# Shaping a nanobody against demethylrebeccamycin-D-glucose O-methyltransferase

A leucine juts from a helix of demethylrebeccamycin-D-glucose O-methyltransferase, from Eubacteriales, offering a hydrophobic knob at a site rich in lysines. This enzyme is the target, and the binder is a 124-residue nanobody. All structures and outcomes here are computed rather than measured.

Target sequence: MKYRKLVENAKKPNGFWGKMMIKAMNKGHSSLTSWGLEHMNIERTATVLDIGCGGGKTVDRLCSIVANGKVYGIDYSELSVKSSEKLNSKNILCNKAKILQASVSDMPFDDNTFDNITAVETYYFWPDKENDVKEVFRVLKKGGTVMLLFEMLRTDDDPFKWEKVENMLNIKSVTPQEIRAVLESAGFQNINTYTKEGTTWLCATAQKPKDDEN

Starting binder: QVKLEESGGGLVQAGGSLRLSCAASERADSIYLMAWFRQAPGAEREFVAVIFWRTGATYYADSVKGRFTISRDNAKVTVYLQMNNLKREDTAVYFCAVLLNNPYIVNEDPKLYWGQGTQVTVSS

Modelled complex:
């Protein structure tokens, strides 16, 4: 399957091609998601949010991790929500998961709700990245952690590597420095970036400050 | 109070068909999902099928895939279960269930509301 068709369907998933894209996204993200989650400490009792949950594979995996917790997934796309609900039907009926159609720009959650937040391959599509990262900060508990996970790492020595995909989807790939800056501006601390030899992967983790004073 | 009214049960020969209906008293926009469960004599209640109200997503127990179809009528706030090619092992009381949508209260335990059940009996 051509990468271009796969990427175009990810942006506008509908009908036959949308179903194929959701399946391919789930497969292609499995090892990336496993690597990303190695950098998080998620307690079995955690309340976790997956932003841009797509076909729901990450939500399903998180449900296995938080044996005594709960997982929420959001996506802007109704087709993604539908596919995620189907994949996670058992988790939802057991009260382990809930899937909502929502924008990252205005999430239907109170301040300080989640222990951990994941966003796998979705940051590129956020409408207002600075504001949207602040919305992530808002719903994260004090001391809670966020992971932003990327397949398209951009580096200074290969700045045009993703140009075709960027032009096709009207998005920008990210550098470690760019994502650190956005996270710092939103008030996050303990910001880490990770790369993996032999891949184009980038993982960024960050923590919402605890309410500690001396 | 949430009220669920099941109908459409009865006696049918193996290989036959029945259609169950369940009307909810709630507004359509307050419903997250509706589902069918069943309980055979001496058994625990088991999942049959679910429909997610907003999206129309469906999911089925393996034992009924390809034979049963869940659907909804949004205007009547009614869920249906079309049961085809019925087998003796499908004999049970069938219960309708609803889960309401409350997206703003993350730590509240959501509650399934149950109908009274309708008997389905499949004879040889």
């Amino acid at each position: 399957m051509k990468y271009r068709k796969l990427v175009e369907n990810a942006k506008k998933p509908n009908g036959f091609w949308g179903k194929m894209m959701i399946k391919a996204m789930n497969k292609g993200h499995s090892s990336l998601t496993s690597w990303g989650l190695e950098h998080m400490n998620i307690e079995r009792t955690a309340t976790v949010l997956d932003i841009g949950c797509g076909g729901g594979k990450t939500v399903d995996r998180l449900c296995s991790i938080v044996a005594n917790g709960k997982v929420y997934g959001i996506d802007y796309s109704e087709l993604s929500v539908k596919s995620s609900e189907k994949l996670n039907s058992k988790n939802i009926l057991c009260n382990k998961a809930k899937i909502l159609q929502a924008s990252v720009s205005d999430m239907p959650f109170d301040d300080n709700t989640f222990d951990n937040i994941t966003a796998v391959e979705t940051y590129y599509f956020w409408p207002d990245k600075e504001n949207d990262v602040k919305e992530v900060f808002r719903v994260l508990k004090k001391g809670g952690t966020v992971m932003l996970l990327f397949e398209m790492l951009r580096t200074d020595d290969d700045p045009f590597k993703w140009e075709k995909v960027e032009n096709m989807l009207n998005i920008k790939s990210v550098t470690p420095q760019e994502i650190r800056a956005v996270l710092e501006s939103a008030g996050f601390q303990n910001i880490n970036t990770y790369t993996k030899e032999g891949t184009t992967w980038l993982c960024a983790t960050a923590q919402k400050p605890k309410d500690d004073e001396n | 109070q949430v009220k669920l009214e099941e109908s459409g049960g009865g006696l049918v020969q193996a290989g036959g068909s029945l259609r169950l209906s369940c009307a909810a008293s709630e507004r359509a926009d307050s419903i997250y999902l509706m589902a069918w469960f069943r309980q055979a004599p001496g058994a625990e209640r088991e999942f049959v099928a679910v429909i997610f109200w907003r999206t129309g997503a469906t999911y089925y127990a393996d034992s009924v895939k390809g034979r049963f179809t869940i659907s909804r009528d949004n205007a009547k706030v009614t869920v249906y279960l079309q049961m085809n090619n019925l087998k003796r092992e499908d004999t049970a009381v069938y219960f309708c269930a609803v889960l309401l949508n409350n997206p703003y209260i993350v730590n509240e335990d959501p509650k399934l509301y149950w109908g009274q059940g309708t008997q389905v009996t499949v004879s040889s």

Numbering runs sequentially along each chain, not by an antibody scheme. Each mutant is built on and compared with the template, the best design so far.

## L33I

Binder Leu33, in CDR1, rests against target Leu93. If the binder takes on L33I, its engagement will likely be severely impaired. No reliable pose emerges, perhaps because isoleucine's branch near the backbone fits poorly here.

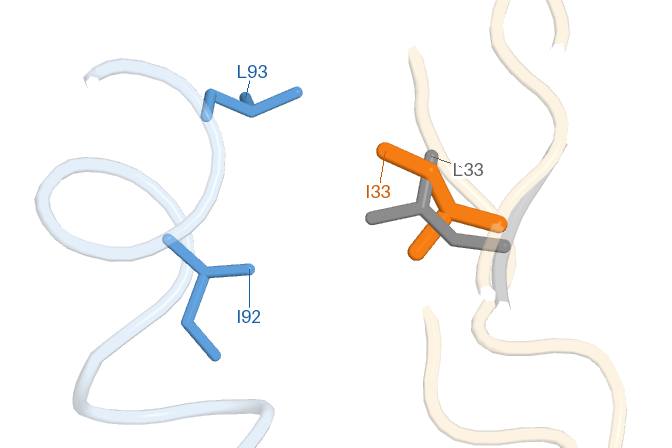
L33I beside target Ile92 and Leu93, with the old side chain gray, the new one orange and target residues blue. Each close-up shows one of several predicted models, with close polar atoms joined by dashes; the text counts only contacts that most of the models share.

## F52I/N102E

Binder Phe52, in CDR2, covers target Glu85, Ser89 and Ile92, while the backbone of Asn102, in CDR3, hydrogen-bonds to target Lys98. This mutant is predicted to be a far worse binder. It finds no convincing placement, and either swap could be responsible.

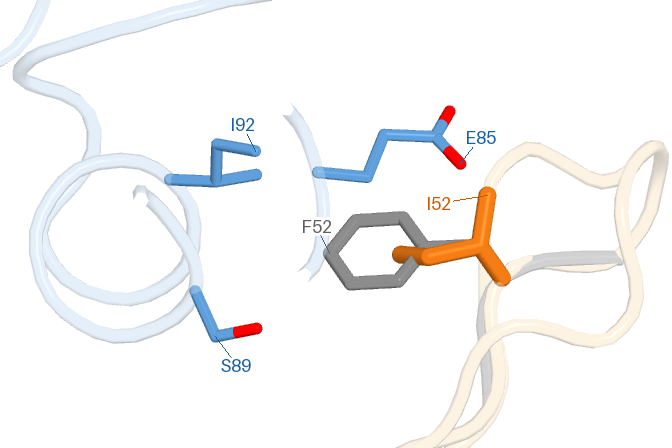
F52I, laid onto the earlier design's pose, near target Glu85, Ser89 and Ile92.

## P110E

Binder Pro110, in CDR3, touches target Asn95. With P110E introduced, predicted affinity rises sharply. The glutamate forms salt bridges with target Lys70 and Lys98, and its backbone hydrogen-bonds to Asn95. Complementary charge probably explains the gain, and this mutant becomes the template.

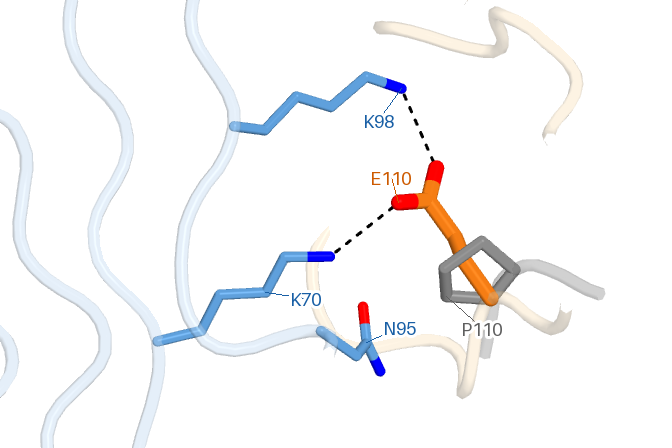
P110E with target Lys70, Asn95 and Lys98.

## T55E

Binder Thr55, in CDR2, lies against target Val81, Lys82 and Glu85, hydrogen-bonding to the last. For predicted binding, T55E is strongly detrimental. No dependable pose remains; a longer, acidic side chain may crowd the helix and repel Glu85.

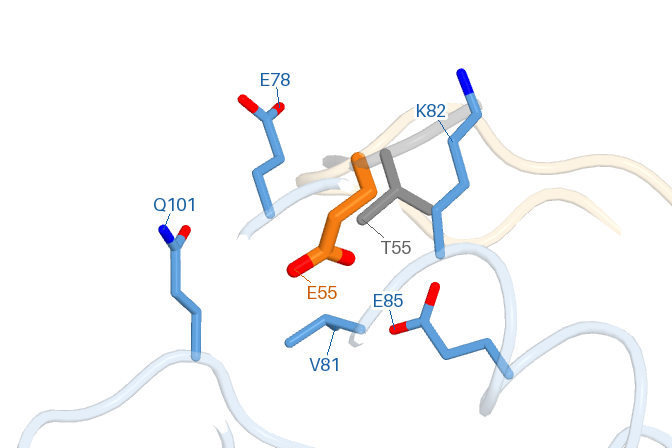
T55E with target Glu78, Val81, Lys82, Glu85 and Gln101.

## P103W/V106L/E110W

In CDR3, Pro103 touches target Pro108, Val106 meets target Tyr72, Phe109 and Thr113, and Glu110 pairs with the two lysines. These swaps send modelled binding far below the template's. Trp103 and Leu106 keep the same partners, while Trp110 spreads across target Lys70, Tyr72 and Asn95 through Lys98. Broader contact may not repay the lost salt bridges, though no swap is isolated.

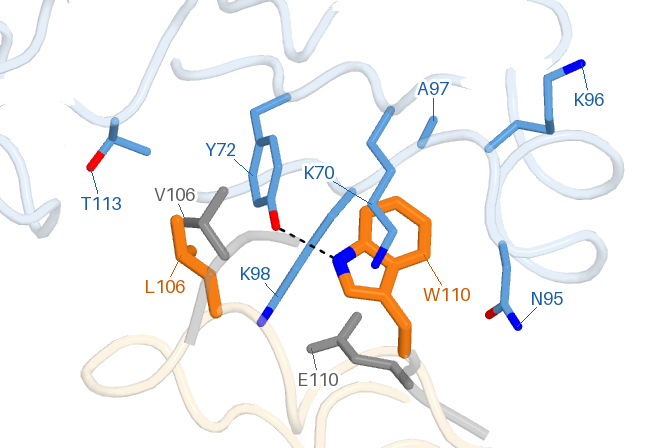
E110W and V106L near target Lys70, Tyr72, Asn95, Lys98 and Thr113.

## L99R/L112Y

In CDR3, Leu99 grazes target Ile92, and Leu112 has no lasting contact. If the binder takes on both swaps, its engagement is expected to be enhanced. Arg99 hydrogen-bonds to target Asn95 and the Ile92 backbone, and Tyr112 to the target's Leu93 backbone. These bonds plausibly outweigh arginine's nearness to target Lys70 and the loss of binder Leu33's packing. Both swaps enter the template.

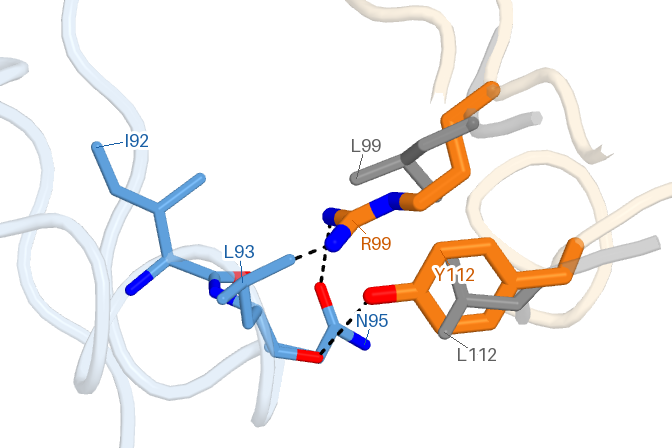
L99R and L112Y with target Ile92, Leu93 and Asn95.

## S30R/Y104R/I105Q

Binder Ser30, in CDR1, has no steady partner. In CDR3, Tyr104 lies on target Pro108, Phe109 and Asp110, and Ile105 brushes target Tyr72. The prediction is a better binder. Arg104 keeps the packing and adds a salt bridge to Asp110, despite target Arg138 nearby. Binder Asp109 takes over the bridge to target Lys98 from Glu110. Arg30 and Gln105 make no stable contact but could act indirectly. All three swaps are carried forward.

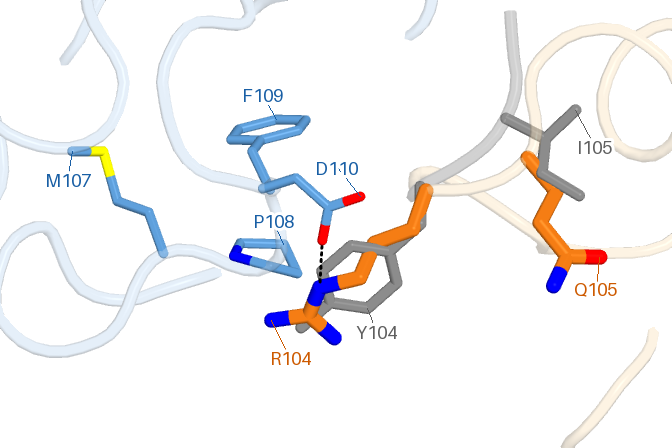
Y104R and I105Q with target Met107, Pro108, Phe109 and Asp110.

## Y59L/R104P

Binder Tyr59, in CDR2, leans on target Ser89 and Lys90, while Arg104 pairs with target Asp110. With both swaps introduced, computed affinity falls steeply. Leu59 reaches only Ser89, and Pro104 shifts to target Tyr72, Phe109 and Thr113. Reduced helix coverage and the missing salt bridge may both contribute.

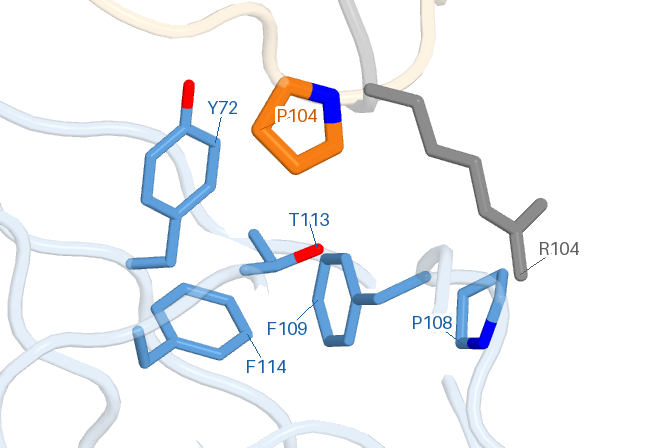
R104P, with the old binder laid onto the new pose, near target Tyr72, Pro108, Phe109 and Thr113.

## T55W

Binder Thr55 touches target Val81 and Lys82 and hydrogen-bonds to Glu85. For modelled binding, T55W is highly detrimental. Tryptophan extends to target Glu78 and Gln101 but loses the Glu85 bond. Together with T55E, this suggests that a small hydroxyl-bearing residue suits the position.

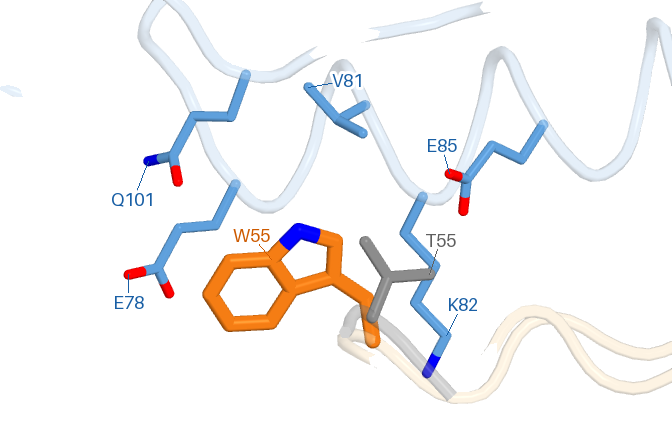
T55W with target Glu78, Val81, Lys82, Glu85 and Gln101.

## L33I on the current template

Binder Leu33 now only skims target Ile92. L33I brings predicted binding down relative to the template. Isoleucine grazes target Leu93 instead, and such faint contacts do not explain the loss.

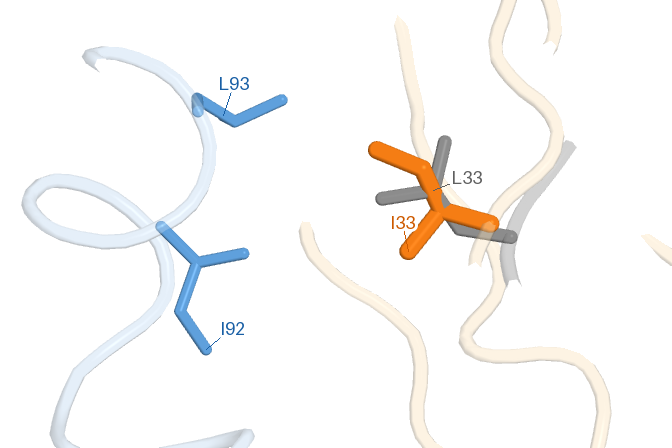
L33I with target Ile92 and Leu93.

## G56S

Binder Gly56, in CDR2, just reaches target Lys82. If the binder takes on G56S, its engagement is expected to be preserved. Serine makes the same marginal contact, and the template keeps glycine.

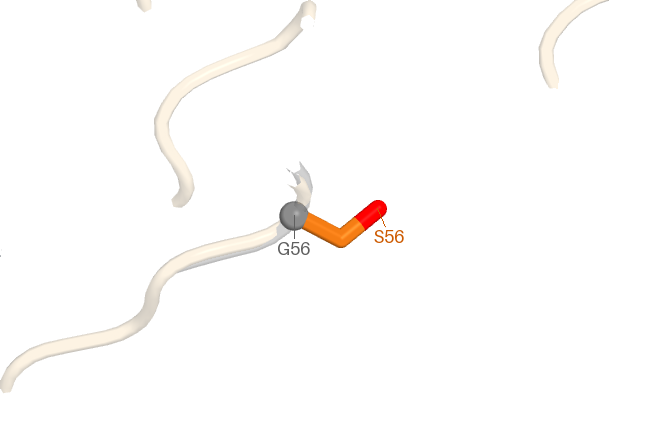
G56S, with no target residue close enough to draw.

## L33I/F52W

Binder Leu33 brushes target Ile92, while Phe52 covers target Glu85, Ser89 and Ile92. The pair is predicted to make a much worse binder. Trp52 keeps those partners, Ile33 loses contact, and binder Asn101 loses its hydrogen bond to target Lys98. Since L33I is unfavorable alone, tryptophan's share is uncertain.

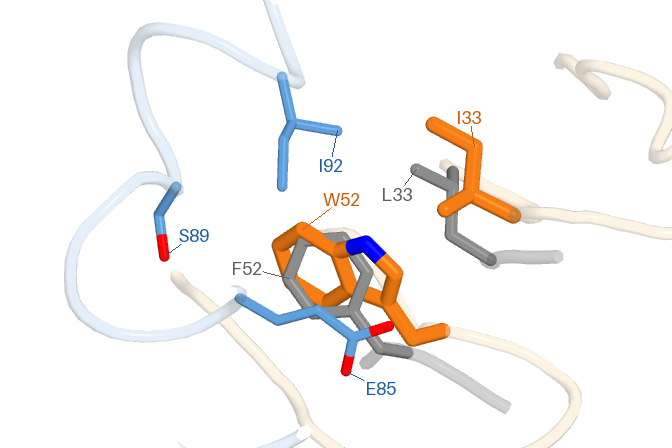
F52W and L33I with target Glu85, Ser89 and Ile92.

## G56T

Binder Gly56 again starts in glancing contact with target Lys82. With G56T introduced, predicted affinity holds steady. Threonine scarcely touches Lys82 either, suggesting a peripheral position with room for small residues. The template is unchanged.

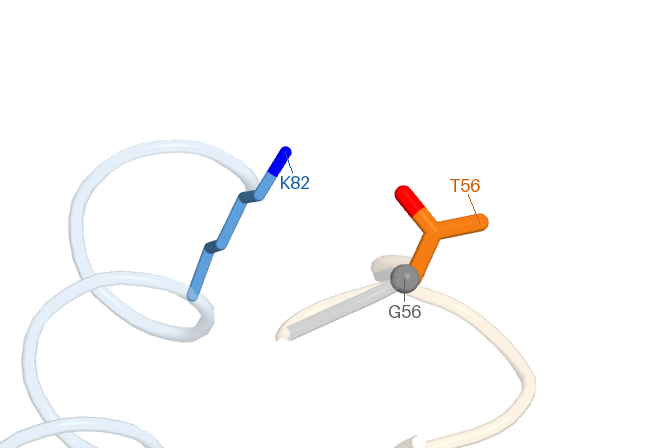
G56T beside target Lys82.

## R99D

Binder Arg99 hydrogen-bonds to target Asn95 and the Ile92 backbone. For computed binding, R99D is severely detrimental. Aspartate gains a salt bridge to target Lys98, but both hydrogen bonds vanish, as does binder Asn101's bond to that lysine. Reach and hydrogen-bond donors seem to matter more here than matching charge.

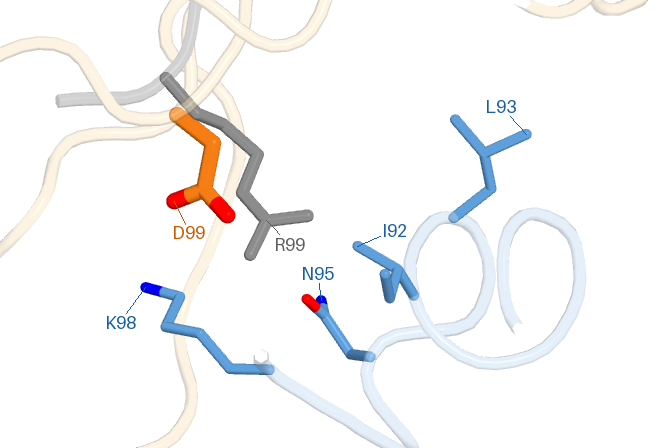
R99D with target Ile92, Leu93, Asn95 and Lys98.

## R54K/P103M

Binder Arg54, in CDR2, hydrogen-bonds to target Gln101, and Pro103 sits on target Leu100 and Phe109. These swaps put predicted binding below the template's. Lys54 keeps its bond, but Met103 moves to target Pro108, and binder Asp109 loses its salt bridge. A shift in CDR3 may be the cause, though neither swap is tested alone.

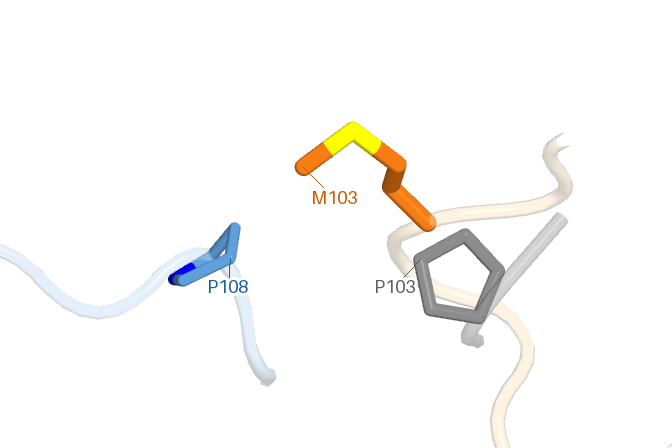
P103M, with the old binder laid onto the new pose, beside target Pro108.

## F52T/D109I/E110F

Binder Phe52 lies across target Glu85, Ser89 and Ile92, while binder Asp109 and Glu110 pair with target Lys98 and Lys70, respectively. If the binder takes on these swaps, its engagement will likely be greatly impaired. No credible pose results, plausibly because an aromatic ring and both charges disappear together.

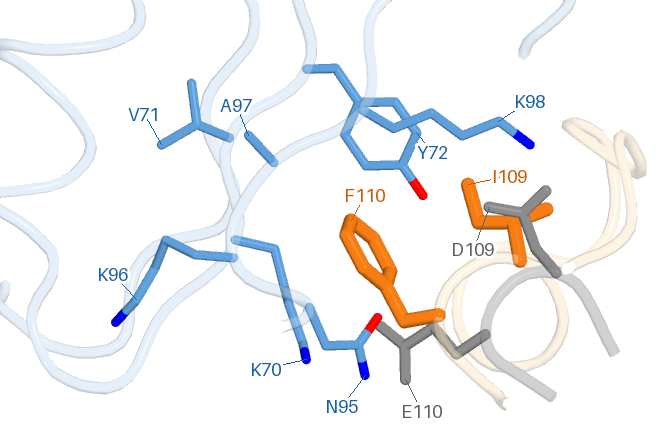
E110F and D109I near target Lys70, Tyr72, Asn95 and Lys98.

## R104F

Binder Arg104 lies along target Pro108, Phe109 and Asp110, forming a salt bridge with the last. R104F is predicted to give a worse binder. Phenylalanine retains Pro108 and Phe109 but loses Asp110, suggesting that the charge pair adds something packing cannot.

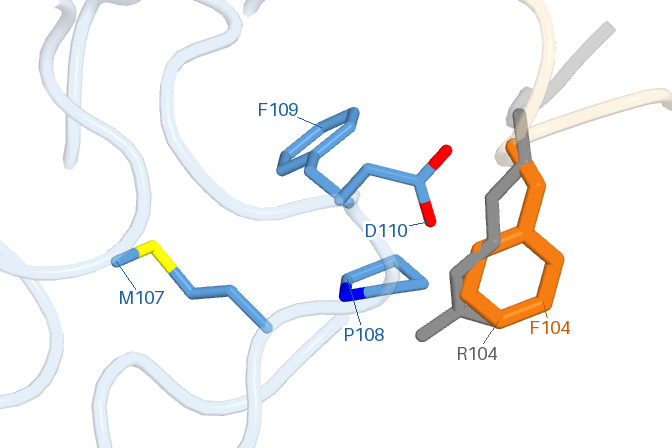
R104F with target Met107, Pro108, Phe109 and Asp110.

## Y59W/R99L

Binder Tyr59 contacts target Ser89 and Lys90, and Arg99 bonds to target Ile92 and Asn95. With both swaps introduced, modelled affinity falls. Trp59 adds contact with target Leu93, but Leu99 merely brushes Asn95. Losing arginine's hydrogen bonds is a plausible cause, consistent with R99D, although tryptophan may contribute.

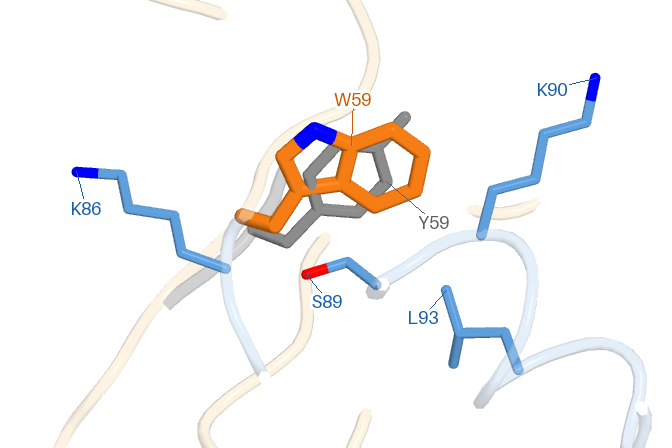
Y59W with target Lys86, Ser89, Lys90 and Leu93.

## S30R/L99R/Y104R/I105Q/P110E/L112Y

The best design overall carries these six swaps. It is predicted to bind far better than the starting nanobody, with a confidently modelled interface.

Final binder: QVKLEESGGGLVQAGGSLRLSCAASERADRIYLMAWFRQAPGAEREFVAVIFWRTGATYYADSVKGRFTISRDNAKVTVYLQMNNLKREDTAVYFCAVRLNNPRQVNEDEKYYWGQGTQVTVSS

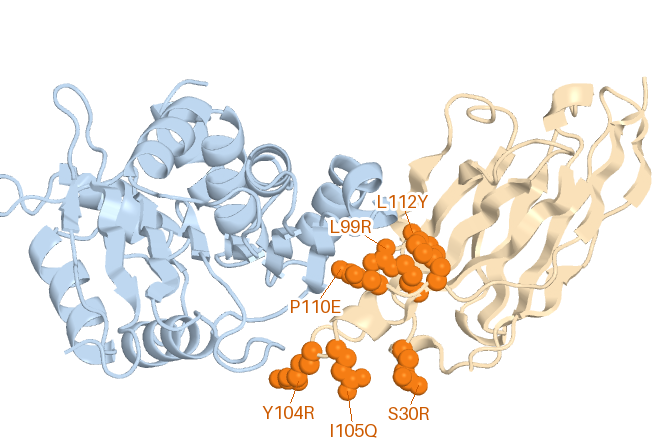
The whole final complex, with the target pale blue, the binder pale orange and side chains that differ from the start as orange spheres.

## What this target wants

The predictions favor precisely placed polar groups in CDR3. Binder Glu110, the clearest single gain, and Asp109 supply acids for target Lys70 and Lys98. Binder Arg104 pairs with target Asp110, and Arg99 offers long-reaching hydrogen-bond donors to target Ile92 and Asn95. Binder Tyr112 bonds to the target backbone nearby, though its own contribution is untested.

Along the target helix, the favored designs keep their original packing: binder Tyr32 and Phe52 on target Ile92, binder Phe47 and Val50 on target Leu93, and binder Tyr59 on target Ser89 and Lys90. The predictions also prefer the binder's small Thr55 beside target Glu85, and leucine over isoleucine at binder position 33, while position 56 accepts glycine, serine or threonine.

On the binder, they disfavor bulk or acid at 55, acid at 99, and trading salt bridges or hydrogen bonds for hydrophobic surface, even when the new side chain touches more of the target.